Side-chain replacements in a nanobody modelled against a NIPSNAP family protein

The target was a NIPSNAP family protein from Micromonosporaceae.

Target sequence: MITCVVHYVIDPAQIEAFERFAREWMRLVAKHGGVHHGYFLPAEGASDRAEALFSFESLAAYERYRTRFGNDPEFVAADQIREDSGCVLRYERTFMRPFLPST

Starting nanobody (both chains are numbered sequentially): QVQLVESGGGLVQPGGSLRLSCAASGFTLSKYWMSWVRQAPGEGFEWVSSILPDGETVDGDSAKGRFTTSRDDAKNTLYLQMSNLQPEDTGVYYCATLNSSGPGDFYDSWGQGTQVTVSS

A model of the two together, with the target as the first chain:
Amino acid sequence: MITCVVHYVIDPAQIEAFERFAREWMRLVAKHGGVHHGYFLPAEGASDRAEALFSFESLAAYERYRTRFGNDPEFVAADQIREDSGCVLRYERTFMRPFLPST
Amino acid sequence: QVQLVESGGGLVQPGGSLRLSCAASGFTLSKYWMSWVRQAPGEGFEWVSSILPDGETVDGDSAKGRFTTSRDDAKNTLYLQMSNLQPEDTGVYYCATLNSSGPGDFYDSWGQGTQVTVSS
Repeated sequence: MITCVVHYVIDPAQIEAFERFAREWMRLVAKHGGVHHGYFLPAEGASDRAEALFSFESLAAYERYRTRFGNDPEFVAADQIREDSGCVLRYERTFMRPFLPST
Repeated sequence: QVQLVESGGGLVQPGGSLRLSCAASGFTLSKYWMSWVRQAPGEGFEWVSSILPDGETVDGDSAKGRFTTSRDDAKNTLYLQMSNLQPEDTGVYYCATLNSSGPGDFYDSWGQGTQVTVSS
């Protein structure tokens, strides 16, 4: 299993739009075979940082998901929320091996 | 200015071979996750193969056993060696990466593509 960690720099004035974007993204990742672990929004400290984590079985599974991104008009519609609002100023993406607590 | 230029496509008979090249400029190719993606007429995009910064390759189902992705860091060039080509492999082949900022997971730096035609 591999986890994609996304580090966002957001516009704090557009937090409500960022939340709408994040809700759709969580749904679409799940639709396309990923497990989304959630978005982590500013509470105390820097007002313009957010984190998101989602996982796939392998890097190959992520590549198949990434190709579906370009083929699914729902992704275009969800990304339009980000584009119209300007809520995401930039992001960085890192792939990490999950080491999660036992259930 | 980031630029990717594919070449090496052409017309080949079934069972034939081609080597595609992707020359990169404006960035160091070996620092990025680079992918080969193709699009057949009337179809969506299909992931073919990728190479990671550490040199590890990851292959899609269509590439396994037939295609090999490699890179020449001195020439800043990505390669796709294709063998045993079939008519189903016909399409435009792109090299791509996610090289610019944006929230999407789709590739956002692309070459113009190179046409591969496998005629029966």

All structures and binding effects described here were computed, not measured.

The first mutant combined S35D in CDR1 with S101I in CDR3. For this binder, the pair was predicted to hinder binding. Binder S35 had hydrogen-bonded to target E63, whereas binder S101 had only grazed target Y91. The mutant could not be placed reliably on the target, but an aspartate beside E63 would bring like charges together, a plausible cost. The starting design remained the current lead.

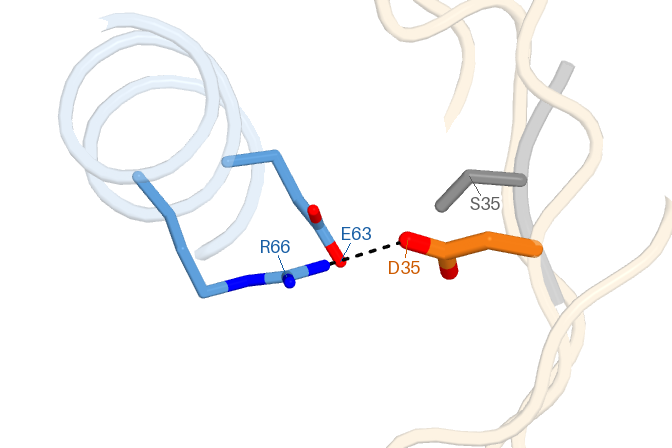
S35D near target E63 and R66, with the old side chain in gray, the new one in orange and target residues in blue. Each close-up shows one of several predicted models, with close polar atoms joined by dashes; the text goes by what most predictions agree on, which may be fewer bonds.

W33Q in CDR1, with P103G in CDR3, was a large predicted loss for binding. Binder W33 had lain against target L59, Y62, E63 and F95 and hydrogen-bonded to E63, while binder P103 had rested on target R82 and Y91. No dependable binding geometry emerged. Glutamine lacks the broad aromatic face of tryptophan and glycine loosens a loop that proline restrains, so either could have contributed.

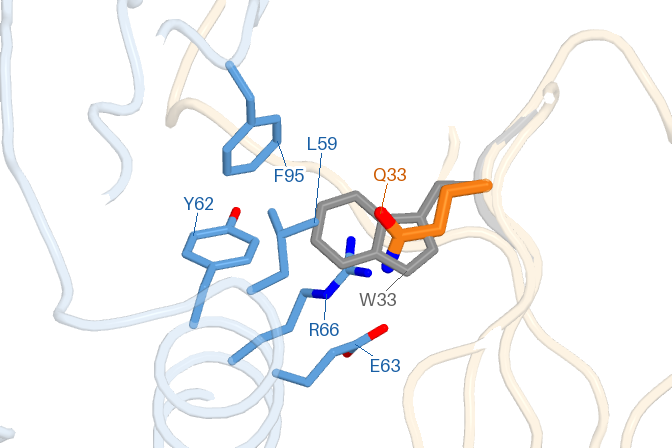
W33Q overlaid on the earlier pose, with target L59, Y62, E63, R66 and F95.

The S35M and P103N changes together seemed to hurt in the model. This mutant's position on the target was also uncertain. Methionine cannot reproduce the serine hydroxyl's bond to target E63, and asparagine lacks the ring that had met target Y91, but the two effects could not be separated.

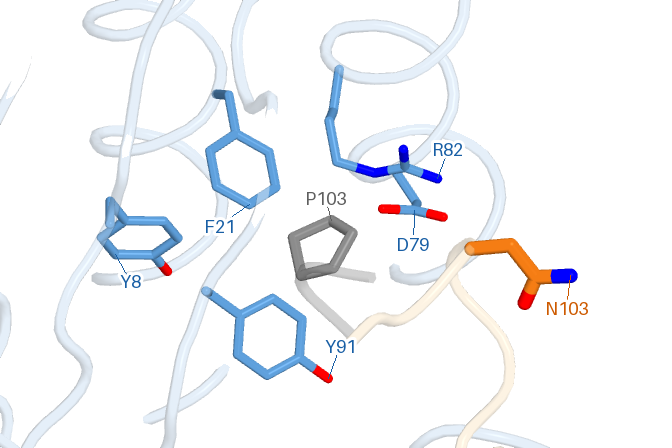
P103N overlaid on the earlier pose, near target D79, R82 and Y91.

In silico, S100Y with G104H, both in CDR3, raised affinity for the target. Binder S100 had merely brushed target Y91, whereas Y100 formed a backbone-to-backbone hydrogen bond with R93 on the same target strand. Binder G104 had bonded through its backbone to Y91; H104 bonded to R93 instead and laid its ring against target W25 and F69. The backbone bond of binder G102 likewise moved from Y91 to R93, and binder L98 gained contact with target F95. Closer pairing with the strand and added aromatic packing may both have helped. This mutant became the current lead.

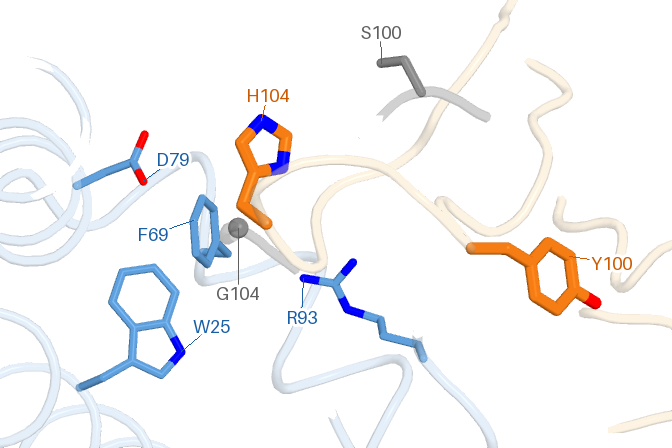
G104H and S100Y with target W25, F69, D79 and R93.

For this binder, P103W with H104W was predicted to hinder binding severely. In the current lead, P103 lay on target Y91 and H104 against target W25 and F69. No trustworthy arrangement was found for the mutant, possibly because adjacent tryptophans were too bulky for the tip of CDR3.

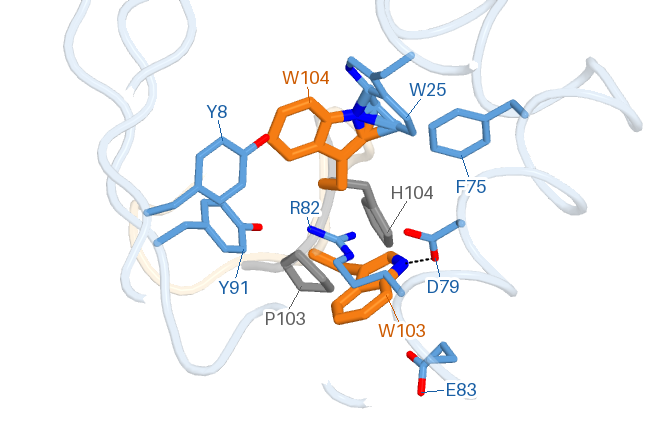
H104W and P103W near target W25, D79, R82 and Y91.

P103S with D105L was a large loss for computed binding. Binder D105 had hydrogen-bonded to and packed against target Y62 and Y65, and had formed a salt bridge with target R93. The mutant's placement was unresolved, but leucine can provide neither the side-chain hydrogen bonds nor the charge. Serine also removed the proline ring beside target Y91.

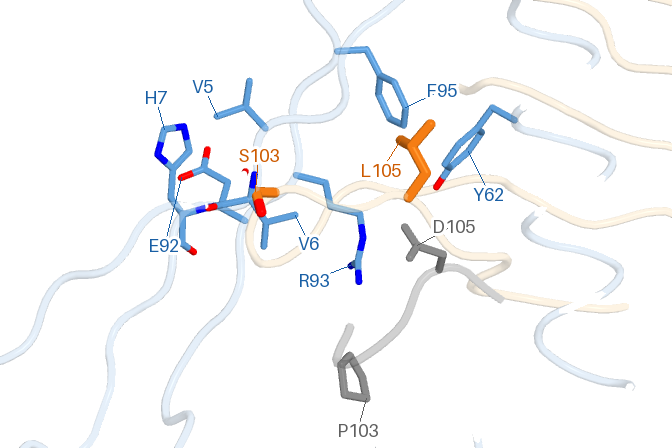
D105L and P103S overlaid on the earlier pose, near target H7, Y62, R93 and F95.

The N99F and Y107F changes in CDR3 appeared to hurt predicted binding. Binder N99 had made a backbone hydrogen bond to target R93, whereas F99 held no lasting contact. F107 still lay against target R66 but lacked the hydrogen bonds that Y107 had made to target E63 and T67, consistent with a useful role for the hydroxyl. Binder W47 gained contact with T67, while binder S35 lost a bond to R66.

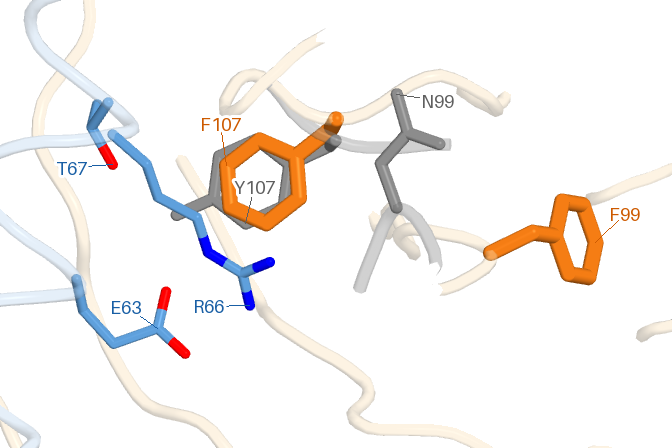
Y107F and N99F with target E63, R66 and T67.

In silico, L98S with N99S in CDR3 increased affinity for the target. Binder L98 had packed against target R66 and F95, and S98 hydrogen-bonded to R66 instead, apparently taking over from binder S35. S99 gave up the backbone bond to target R93 and only skimmed it. Binder G102 switched its backbone bond from R93 to target Y91, H104 added one to Y91, and D105 gained a hydrogen bond to target W25. The smaller side chains may have let the loop settle more favorably. Both were carried forward in the current lead.

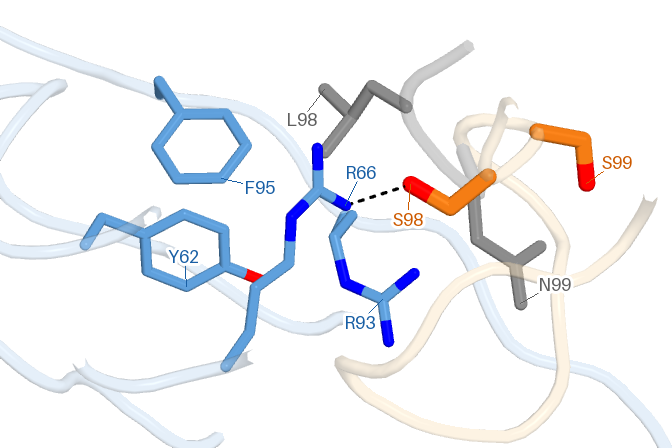
L98S and N99S with target Y62, R66, R93 and F95.

For this binder, P103K with D105Y was expected to hinder binding greatly. Binder D105 by then linked target W25, Y62, Y65, R66 and R93, and P103 still rested on target Y91. The mutant had no well-defined position. Removing an acid and adding a lysine plausibly suited this arginine-rich surface poorly.

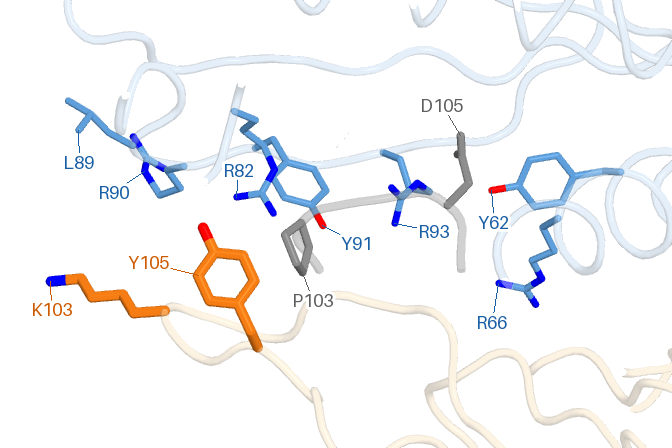
D105Y and P103K overlaid on the earlier pose, near target Y62, R66, R82, Y91 and R93.

V58R in CDR2, with S99L, was a major predicted loss for binding. Binder V58 had covered target L59 and A60, a nonpolar patch that suits valine, whereas R58 retained only L59. L99 made no persistent contact, and its neighbor Y100 lost both its backbone bond and its packing with target R93. Binder W47 also left target R64, although P103 gained contact with target R82. Disturbance at both CDRs may explain the size of the loss.

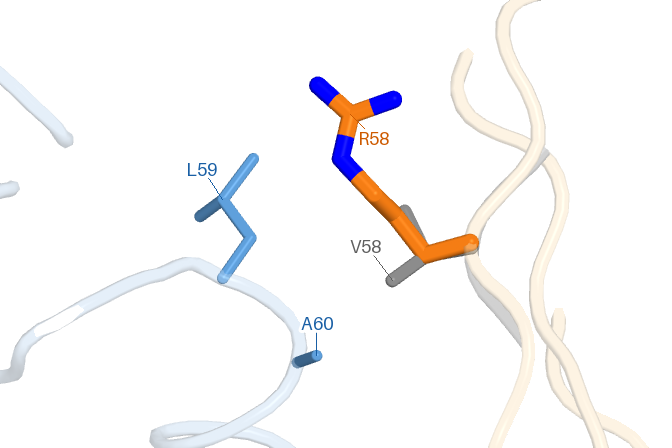
V58R with target L59 and A60.

The S50A change in CDR2, together with F106L in CDR3, seemed to hurt modelled binding. Binder S50 had hydrogen-bonded to target E63, which alanine only grazed. Binder F106 had spread across target R66, T67, F69 and G70, whereas leucine made only glancing contact with R66 and G70. The missing hydroxyl and the missing flat ring were both plausible causes.

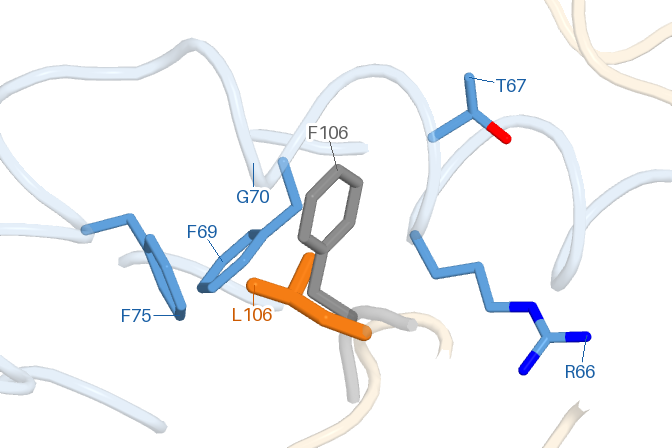
F106L with target R66, T67, F69, G70 and F75.

In silico, S98Y with Y107G sharply lowered affinity for the target. Binder Y98 kept a hydrogen bond to target R66, added one to target E63 and packed against both. G107, however, lost the bond to E63 and the packing on R66 that Y107 had supplied. Binder Y100 no longer packed on target R93, and H104 lost its contacts with R93 and target F69. The gains, including a salt bridge from binder D108 to R93, apparently did not offset this loosening of CDR3.

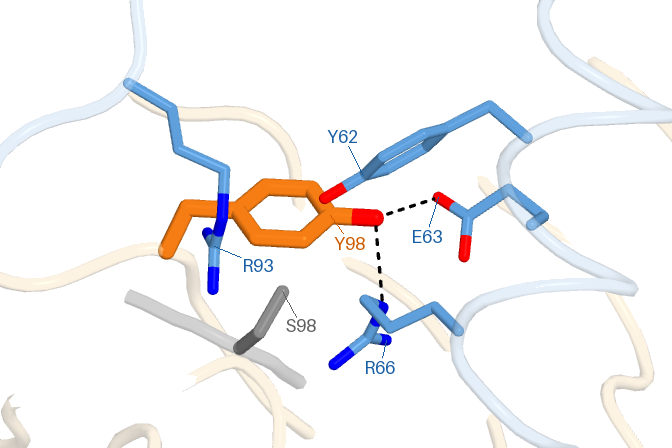
S98Y with target Y62, E63, R66 and R93.

For this binder, S99R with F106Y was computed to hinder binding. R99 found no stable partner, and of the target residues that F106 had covered, Y106 retained only F69. Binder framework residue F45 lost its backbone bond to target N71, and binder Y100 lost its hold on target R93. That hold had also been lost in the mutant containing S99L, suggesting that bulk at position 99 disturbed the neighboring strand pairing.

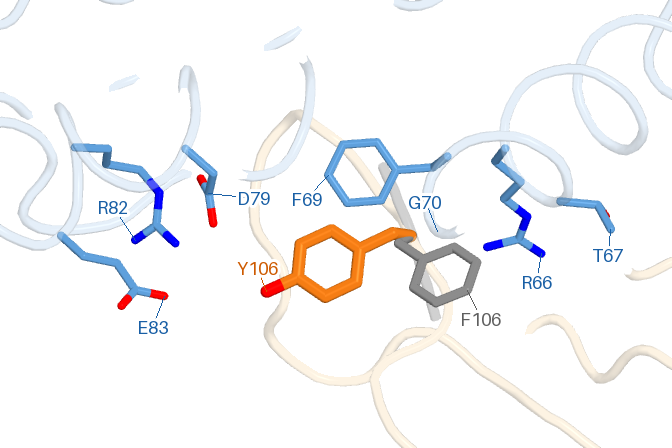
F106Y near target R66, T67, F69 and G70.

D105S with Y107K was a large loss for predicted binding. Binder S105 left the network around target Y62, Y65 and R93 and only brushed target D79 and R82. K107 kept neither of the tyrosine's contacts, with target E63 and R66. The nanobody shifted, bringing its V37 and F45 onto target T67 and its T97 backbone to R66, while V58 left target A60, S98 lost R66 and Y100 stopped packing on R93. The shift suggested that one or both original residues had anchored the binder.

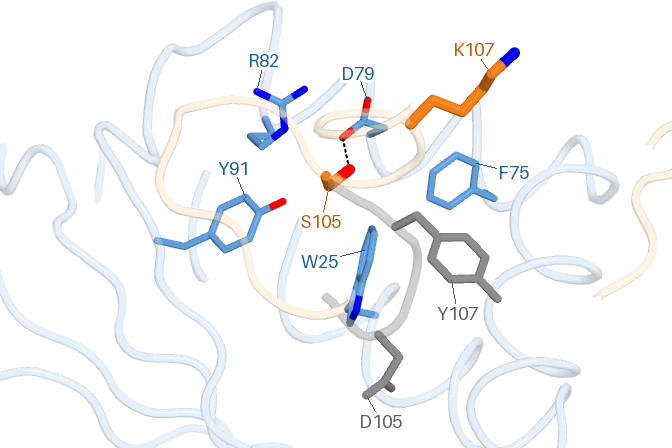
D105S and Y107K near target W25, D79, R82 and Y91, with the earlier binder overlaid on the new pose.

The P103A and H104Y changes seemed, by prediction, to hurt. Binder A103 made a backbone bond to target Y91 in place of the proline's packing. Y104 kept a backbone bond to Y91 and engaged target R82 by packing and hydrogen bonding, but gave up the histidine's contacts with target W25, F69, D79 and R93. Binder F45, Y100 and F106 also lost contacts. The larger ring may have fitted the histidine's site poorly, although loss of the proline could equally have contributed.

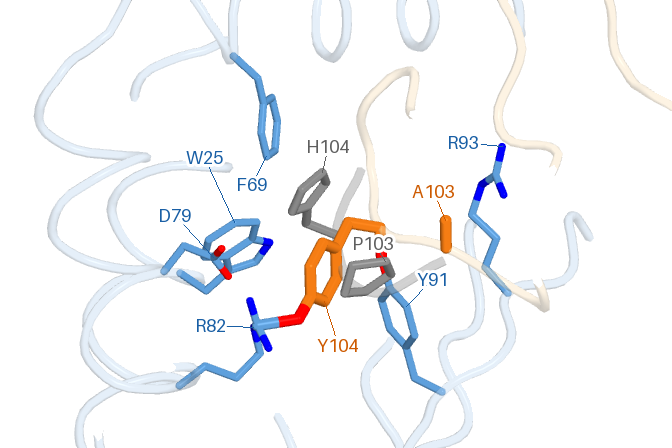
H104Y and P103A with target W25, F69, D79, R82, Y91 and R93.

In silico, Y100H with D105N reduced affinity for the target. Binder Y100 had paired with the backbone of target R93 and packed on R93 and F95, whereas H100 only skimmed target Y91 and R93. N105 lost the aspartate's salt bridge and hydrogen bonds and lay against target F69, which binder H104 vacated. Because asparagine is close to aspartate in shape, this hinted that the charge mattered, although the replacement was not tested alone.

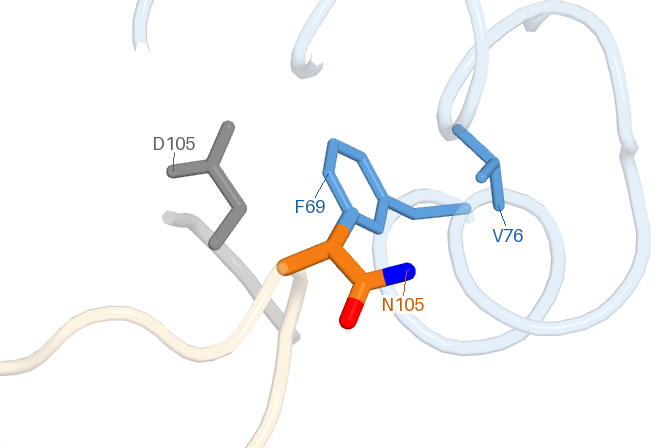
D105N near target F69 and V76, with the earlier binder overlaid on the new pose.

For this binder, L52Y with D54N, both in CDR2, was predicted to help binding. Binder L52 had hardly reached target L59, whereas Y52 packed against it and hydrogen-bonded to target E63. Binder W33 and S35 lost their bonds to E63, and S35 bonded to target R66. Binder G102 regained a backbone bond to target R93, while H104 lost its bond to target Y91. Position 54 made no lasting contact before or after, so the tyrosine offered the more visible explanation, although an effect of removing the charge could not be excluded. This mutant became the current lead.

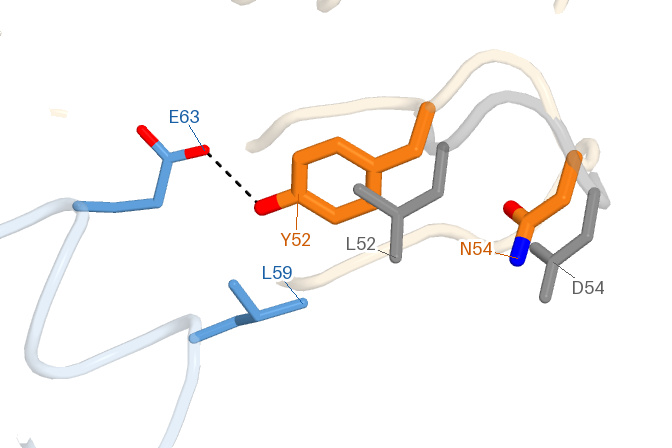
L52Y and D54N with target L59 and E63.

That mutant was the best design overall, carrying L52Y, D54N, L98S, N99S, S100Y and G104H. It was predicted to bind far better than the starting nanobody, with moderate confidence in its modelled interface.

Final sequence: QVQLVESGGGLVQPGGSLRLSCAASGFTLSKYWMSWVRQAPGEGFEWVSSIYPNGETVDGDSAKGRFTTSRDDAKNTLYLQMSNLQPEDTGVYYCATSSYSGPHDFYDSWGQGTQVTVSS

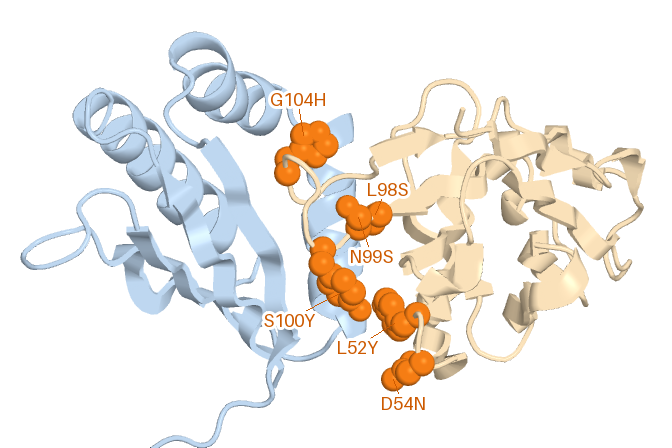
The final complex, with the target in pale blue, the binder in pale orange and side chains that differ from the start as orange spheres.

The predictions favored a binder that engaged both the helical surface from target L59 to N71 and the strand carrying target Y91, R93 and F95. On the helical side, they favored binder W33, W47, Y52 and V58 for aromatic and nonpolar packing around target L59 and A60, with F106 over target F69 and G70. They also favored hydroxyl-bearing residues at binder positions 35, 50, 52, 98 and 107 to meet target E63, R66 and T67. Along the strand, the preferred CDR3 had a small residue at 99, backbone bonds from Y100 through H104, proline at 103 against target Y91 and histidine at 104 against target F69. Binder D105 joined the two regions through target W25, Y62, Y65 and R93.

Mutants fared worse in the predictions whenever they replaced W33, S35, S50, P103, D105, F106 or Y107, placed arginine at 58 or a bulky residue at 99, or enlarged H104. Because all replacements were made in pairs, these preferences for individual positions remain inferences.